Client: The target is an iron-sulphur cluster biosynthesis protein from Thermoactinomycetaceae: MSIKIHIDDQAAEALLEKRPEESAALRLAVMNEGCGCGGDIWFEMNWDLPQVDDLQIEEAGVRIILDLKSQEYLEKELFLHYTPEKDAFSLKSRNQIYLHHIHL

The starting antibody Fv, with heavy chain (HC) and light chain (LC) each numbered sequentially, is: VH: EVQLVQSGAEVKKPGESLKISCKGSGYTFTSNDIGWVRQMPGKGLEWMGFIDPLTGWTNYAPSFQGQVTISADKSISTAYLQWSSLKASDTAMYYCARRNLKLKIPAYDSWGQGTLVTVSS VL: DIQMTQSPSSLSASVGDRVTITCRASQSISSFLAWYQQKPGKAPKLLIYAASSLQSGVPSRFSGSGSGTDFTLTISSLQPEDFATYYCQQFYSSPYTFGQGTKVEIK

Predicted structure:
């Protein structure tokens, strides 16, 4: 296991409240569209059911899953934040913002 | 009614292998985790690790990583704790417990009766 | 690893006494704390989850409080069946460590 995700207390609380069922985990996924030249990728975050080949991470009561391919596009230290006023999540590293203003 | 029924007491010698079991009933086995807890004679509770039976994902306490194997067979609703080579220091009571994911913050709400493992020369 | 320290390690009390047991985490664990009761030769039994939520079937004389690093289990009026060892456990971050236990004995 090579990815560390820091989840602030507000984010952990919000994720646990929003979880649709006890077996659901938070999937981080890299998506692409177009020719596959590396210019058209984006990230998504949503509830999903764990699959056998997923990397799984558990922190602050939150289970997070990534398929093997998506792991290649993420840095090794990530921060998950929640803004209560906007009811929105963000995912970032020290170097970039992966996701901003995500509603679950 | 949720029940976890463990295999019976074991008496073993150092170097022998052992696999003990924990069978769950009264709930959907793959919707919850099974944890393993050691209690050495006269001592407190030690968390060893857990398994998600749906995917086989395991999580171990560092002191138990590489010392035991946690596994599950979801087709028969059973989790296992296994040693390849027992040591005298493995003498203890071993409990399985269900982590109830329906609770807002999960906890071990159902426990097996325990399996006493005695390892002596 | 998050260390969980209970105090006292043992206490003596009479039926009817108010008993307070504390559990301290080496870092904040929010409300990710459970309390268990264990009688000799028996498996642990869940009393309190999420620091303060009473498990179904547990008498109302048991209550839990706290958040962050400092947590308390209270038995408002000790009964004969409450003489046991009590453990806290954190579920914030793996490994999900227990406190060392508090033995409650009859005076």
């Amino acid at each position: 296991m090579s990815i560390k995700i820091h989840i602030d207390d507000q984010a952990a609380e919000a994720l646990l409240e929003k979880r649709p069922e006890e077996s659901a985990a938070l999937r981080l996924a890299v998506m692409n569209e177009g020719c596959g030249c590396g210019g058209d990728i984006w990230f998504e975050m949503n509830w999903d059911l764990p699959q056998v080949d997923d990397l799984q991470i558990e922190e602050a009561g939150v289970r997070i899953i990534l398929d093997l391919k998506s792991q290649e596009y993420l840095e090794k230290e990530l921060f998950l934040h929640y803004t209560p006023e906007k009811d929105a999540f963000s995912l970032k590293s020290r170097n970039q913002i992966y996701l901003h203003h995500i509603h679950l | 009614e949720v029940q976890l029924v463990q295999s019976g007491a074991e008496v073993k010698k150092p170097g022998e292998s052992l696999k003990i079991s924990c069978k769950g009933s009264g709930y959907t086995f793959t919707s919850n985790d099974i944890g393993w807890v050691r209690q050495m004679p006269g001592k407190g509770l030690e968390w060893m690790g857990f398994i998600d039976p749906l995917t086989g994902w395991t999580n171990y306490a560092p002191s138990f990583q590489g010392q035991v194997t946690i596994s599950a067979d979801k087709s028969i609703s059973t989790a296992y704790l296994q040693w390849s080579s027992l040591k005298a220091s493995d003498t203890a009571m071993y409990y399985c417990a269900r982590r109830n994911l329906k609770l807002k913050i999960p906890a071990y709400d159902s426990w097996g009766q325990g399996t006493l493992v005695t390892v002596s020369s | 690893d998050i260390q969980m320290t209970q105090s006292p390690s043992s206490l003596s009390a009479s039926v009817g006494d108010r008993v307070t047991i504390t559990c301290r985490a080496s870092q904040s664990i929010s409300s990710f704390l459970a309390w268990y009761q264990q009688k000799p030769g028996k498996a642990p039994k869940l009393l309190i989850y999420a620091a303060s939520s009473l498990q179904s079937g547990v008498p109302s004389r048991f209550s839990g409080s706290g958040s962050g690093t400092d947590f308390t289990l209270t038995i408002s009026s000790l009964q004969p069946e409450d003489f046991a060892t009590y453990y806290c456990q954190q579920f914030y971050s793996s490994p999900y460590t227990f406190g060392q236990g508090t033995k409650v004995e009859i005076k």

Consultant: All structures and effects here are computed, and none is measured by experiment.

Client: What does the first design, HC Asp33Gly/LC Tyr92His, do?

Consultant: It is predicted to impair binding severely. In the starting design, Asp33 in CDR-H1 forms a salt bridge with target Arg63, while Tyr92 in CDR-L3 hydrogen-bonds to target Asp9 and rests against Ala60. Glycine removes the charge and histidine shortens the reach, but the variant has no reliable pose, and neither swap can be singled out.

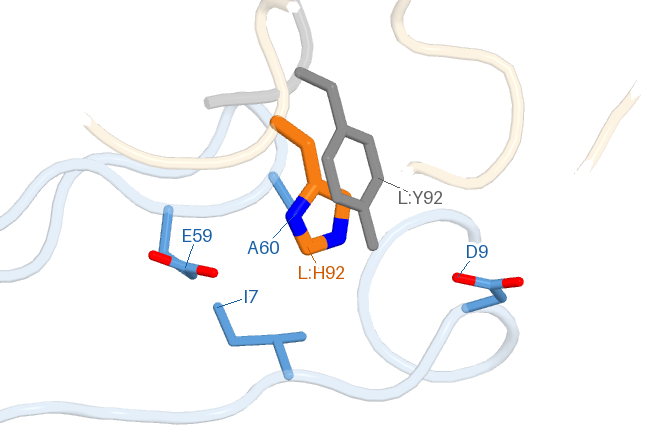
LC Tyr92His near target Asp9, Glu59 and Ala60, with the old side chain gray, the new one orange and target residues blue. Dashes in these pictures mark polar contacts in a single prediction; the text counts only contacts that most of the models share.

Client: How about HC Leu101Ser, in CDR-H3?

Consultant: The predicted effect is strongly negative. Leu101 lies against target Glu22 and hydrogen-bonds through its backbone to Arg19. Serine could keep that bond, so lost bulk is the likelier cause, though its placement is uncertain.

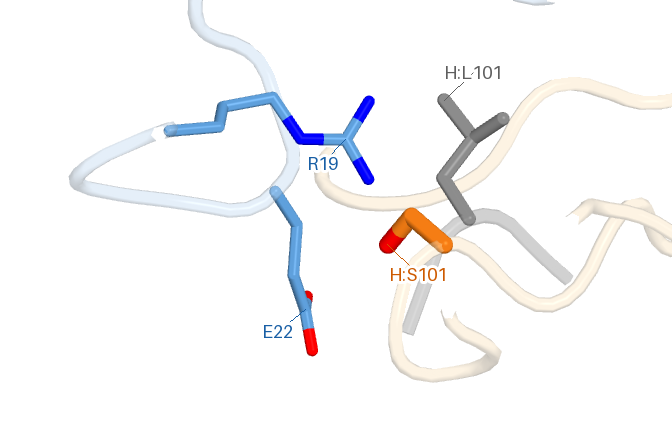
HC Leu101Ser with target Arg19 and Glu22.

Client: And HC Phe50Trp/Trp57Pro, both in CDR-H2?

Consultant: The pair is predicted to diminish binding greatly. Phe50 only grazes target Glu58 and Arg63, whereas Trp57 covers Gln56 and Arg63. No dependable pose emerges. Proline gives up a broad ring and may distort the loop, while the larger residue at 50 could cause crowding.

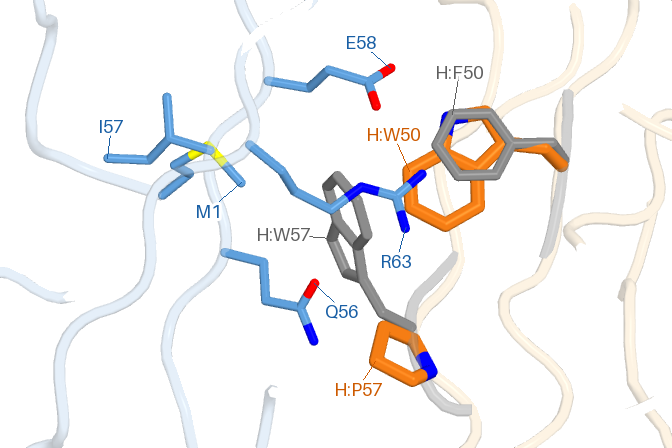
HC Phe50Trp/Trp57Pro overlaid on the earlier pose, near target Gln56, Glu58 and Arg63.

Client: What if HC Phe50Arg comes alone?

Consultant: That is predicted to impair binding. Arginine might pair with target Glu58, but it would also bring positive charge toward target Arg63, where phenylalanine is neutral. Without a trustworthy pose, repulsion remains a guess.

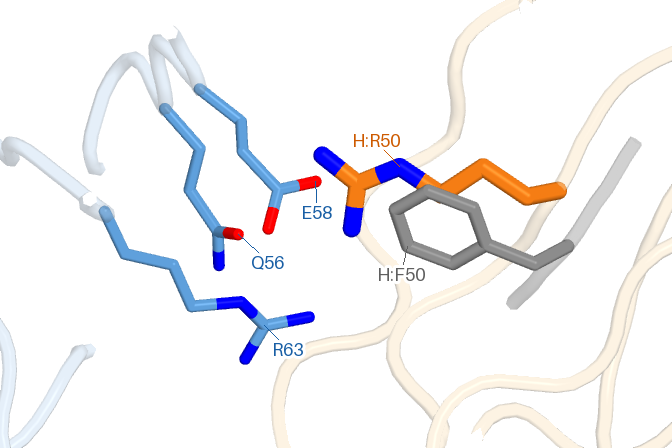
HC Phe50Arg with target Gln56, Glu58 and Arg63.

Client: What happens with HC Asp52Val/Arg99Tyr?

Consultant: The predicted effect is negative. Asp52 in CDR-H2 pairs with target Arg63, and Arg99 in CDR-H3 with target Glu58. Neutral replacements cannot make these salt bridges, which probably outweighs any relief of repulsion between the two arginines. The new contacts are unresolved.

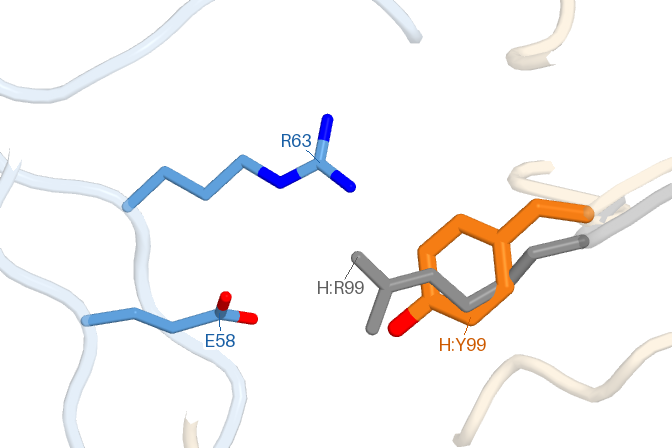
HC Arg99Tyr with target Glu58 and Arg63.

Client: How does HC Asp33Glu fare?

Consultant: It is predicted to diminish binding sharply. Asp33 sits close to both target Arg63, which attracts it, and target Glu58, which repels it. An extra methylene may upset that balance in this design, although there is no credible pose to check.

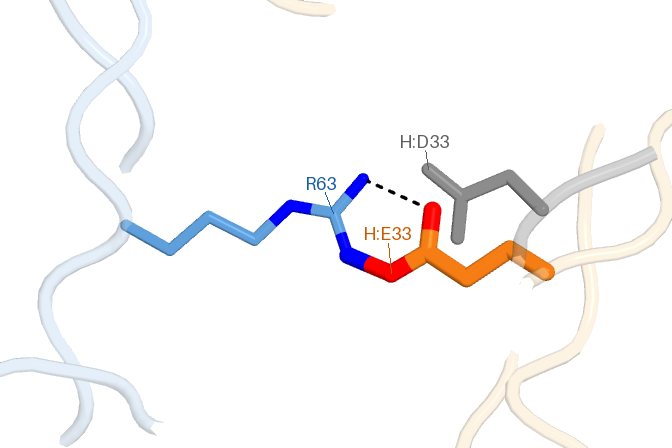
HC Asp33Glu with target Arg63.

Client: What about HC Ser31Ile/LC Phe32Ala?

Consultant: The predicted effect is large and negative. Ser31 in CDR-H1 just brushes target Glu22, but Phe32 in CDR-L1 covers target Leu16, Ala60 and Gly61. Alanine would leave much of that nonpolar patch bare. Still, the pose is uncertain and isoleucine may contribute.

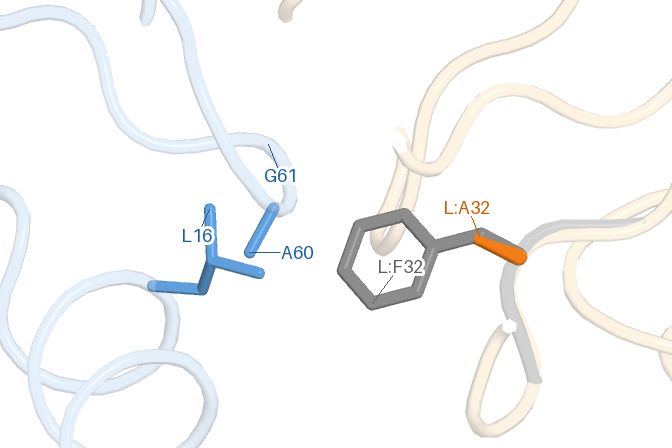
LC Phe32Ala overlaid on the earlier pose, near target Leu16, Ala60 and Gly61.

Client: What does HC Leu101Phe do?

Consultant: It is predicted to boost binding greatly, and this design replaces the start as the incumbent. Phenylalanine keeps leucine's backbone bond to target Arg19 and its contact with Glu22, and also reaches Arg63. A flat aromatic ring suits arginine's guanidinium group and the hydrocarbon stems of long charged residues, which may explain the gain.

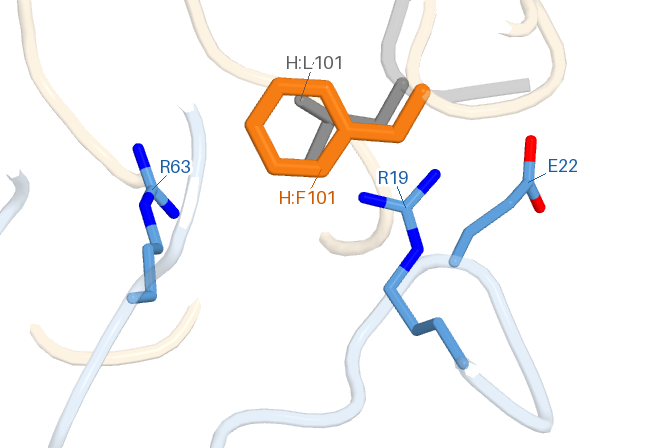
HC Leu101Phe with target Arg19, Glu22 and Arg63.

Client: And adding HC Ser31Arg/LC Tyr92Arg?

Consultant: The pair is predicted to improve binding, so both swaps join Phe101 in the incumbent. Ser31 by now rests on target Glu22, and arginine adds a salt bridge there. Arg92 keeps tyrosine's packing and backbone bond with target Ala60, replaces the Asp9 hydrogen bond with salt bridges to Asp9 and Glu59, and hydrogen-bonds to the Ile7 backbone.

Elsewhere, HC Phe50 settles against target Glu58 and LC Ser30 against Asp9, while LC Phe32 loses Gly61. Matching the target's acids with positive charges probably helps, but the credit cannot be divided.

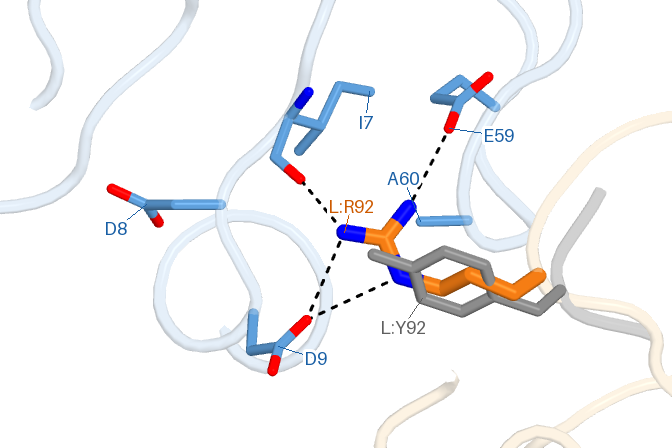
LC Tyr92Arg with target Ile7, Asp9, Glu59 and Ala60.

Client: What comes of LC Tyr96Phe, in CDR-L3?

Consultant: Predicted binding is essentially unchanged, and the incumbent stays. Removing the hydroxyl costs a hydrogen bond to target Glu58, and HC Phe50 also loses its packing there. That bond appears dispensable, perhaps because HC Arg99 still pairs with the acid.

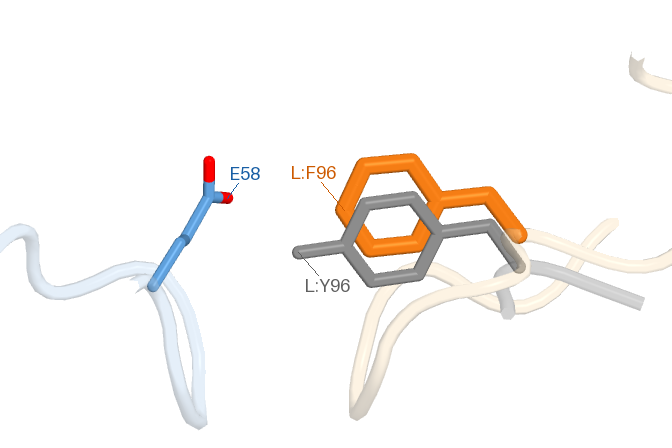
LC Tyr96Phe with target Glu58.

Client: How about HC Asp33Glu/Leu54His?

Consultant: The predicted effect is neutral, so neither swap is kept. Glu33 loses the salt bridge to target Arg63 and remains near Glu58. His54 in CDR-H2, like leucine, only skims the target around Pro50. HC Arg99 and Pro106 gain contacts with target Gly61 and Arg99 escapes Arg63's repulsion, while HC Trp57 loses Arg63 and LC Ser30 loses Asp9. These shifts may cancel. Evidently, the earlier penalty for Glu33 depends on the surrounding sequence.

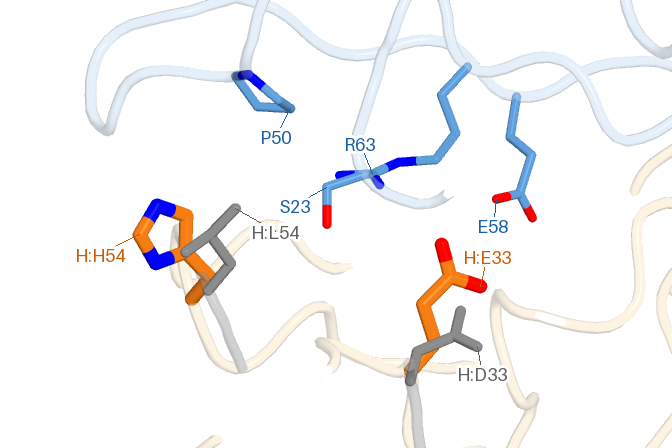
HC Asp33Glu/Leu54His with target Ser23, Pro50, Glu58 and Arg63.

Client: And HC Leu54His by itself?

Consultant: It is predicted to leave binding about the same and is not carried forward. Leucine grazes target Ser23 and Pro50, whereas histidine hydrogen-bonds to the Pro50 backbone. A bond at the rim may do little more than replace one with water.

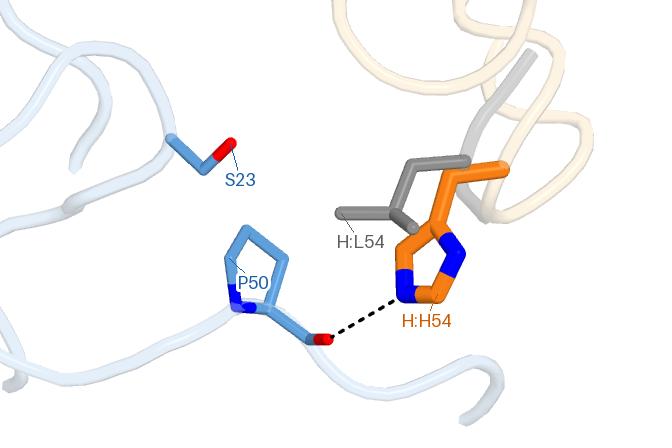
HC Leu54His with target Ser23 and Pro50.

Client: What does LC Phe32Leu do?

Consultant: It is predicted to diminish binding. Phenylalanine spans target Leu16, on a helix, and Ala60, in a loop, while leucine retains only Ala60. Being hydrophobic seems insufficient without the reach to cover both.

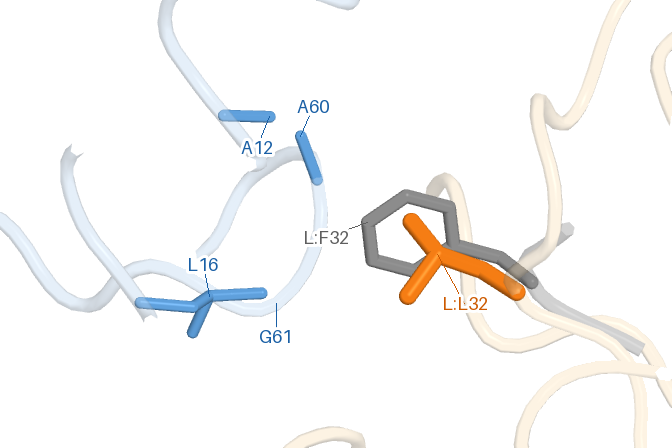
LC Phe32Leu with target Ala12, Leu16, Ala60 and Gly61.

Client: What about HC Phe101Leu/Pro106Arg, both in CDR-H3?

Consultant: This design is predicted to impair binding heavily. Leucine keeps the backbone bond to target Arg19 but loses the ring's packing against Arg19, Glu22 and Arg63. Arg106 lies against target Leu16 and Gly61, where proline has no lasting contact. The loss fits the earlier preference for Phe101, though placing a charge on a nonpolar patch could also hurt.

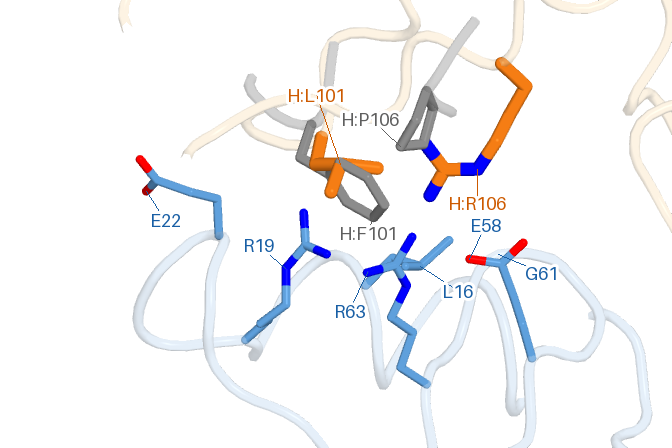
HC Phe101Leu/Pro106Arg with target Leu16, Arg19, Glu22, Gly61 and Arg63.

Client: How does LC Tyr96Glu fare?

Consultant: Its predicted effect is negative. The hydrogen bond to target Glu58 gives way to two neighbouring acids, and HC Phe50 loses its packing on Glu58. Phenylalanine at 96 gives up the same contacts without penalty, so repulsion or the missing ring is the likelier cause.

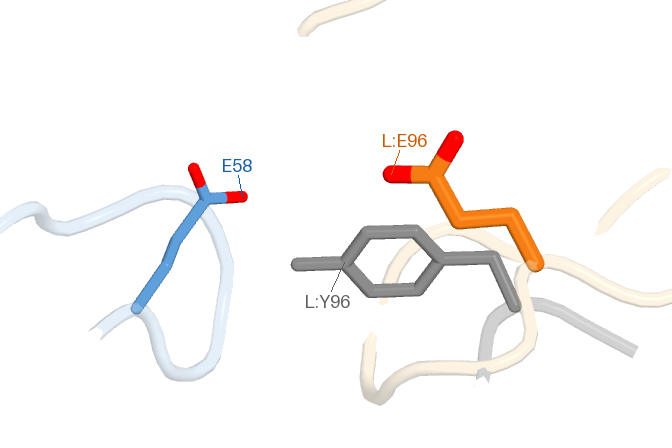
LC Tyr96Glu with target Glu58.

Client: And HC Thr30Ser, in CDR-H1?

Consultant: No appreciable change in binding is predicted, and the incumbent stands. Both residues make only glancing contact with target Ser23, so threonine's methyl group seems to add little.

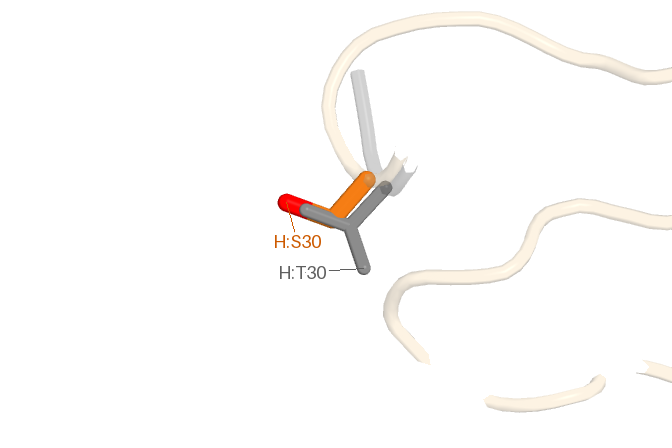
HC Thr30Ser, with no target residue close enough to be drawn.

Client: Which design is best overall?

Consultant: The incumbent, carrying HC Ser31Arg/HC Leu101Phe/LC Tyr92Arg, is predicted to improve binding greatly over the start, with moderate confidence in its modelled interface. Its sequence is: VH: EVQLVQSGAEVKKPGESLKISCKGSGYTFTRNDIGWVRQMPGKGLEWMGFIDPLTGWTNYAPSFQGQVTISADKSISTAYLQWSSLKASDTAMYYCARRNFKLKIPAYDSWGQGTLVTVSS VL: DIQMTQSPSSLSASVGDRVTITCRASQSISSFLAWYQQKPGKAPKLLIYAASSLQSGVPSRFSGSGSGTDFTLTISSLQPEDFATYYCQQFRSSPYTFGQGTKVEIK

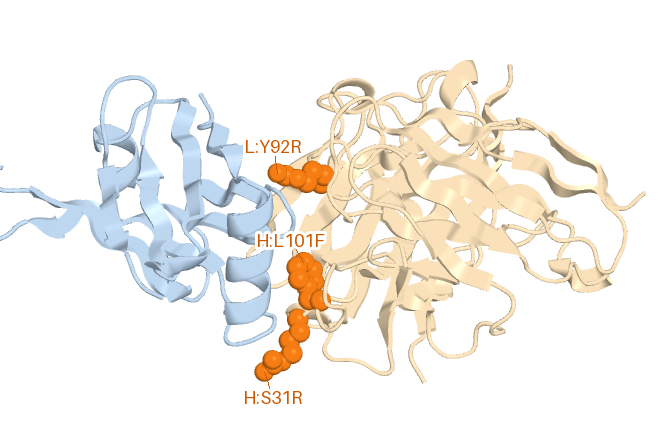
The final complex, with the target pale blue, the binder pale orange and the side chains that differ from the start as orange spheres.

Client: So what does this target want from a binder?

Consultant: The predictions favor aromatic rings at two places: HC Phe101 against target Arg19, Glu22 and Arg63, and LC Phe32 across target Leu16 and Ala60. They also favor arginines at HC 31 and LC 92, assessed only together, facing target Glu22, Asp9 and Glu59.

Along the target strand from Gln56 to Glu59 and the neighbouring Arg63, they favor keeping complementary charges, with HC Asp33 and Asp52 toward Arg63 and HC Arg99 toward Glu58. HC Trp57 provides broad cover there, though evidence for Asp52, Trp57 and Arg99 comes only from paired swaps.

Serine at HC 30, histidine at HC 54 and phenylalanine at LC 96 appear tolerated. The predictions argue against shrinking HC 101 or LC 32, putting arginine at HC 50, or setting an acid at LC 96 beside target Glu58.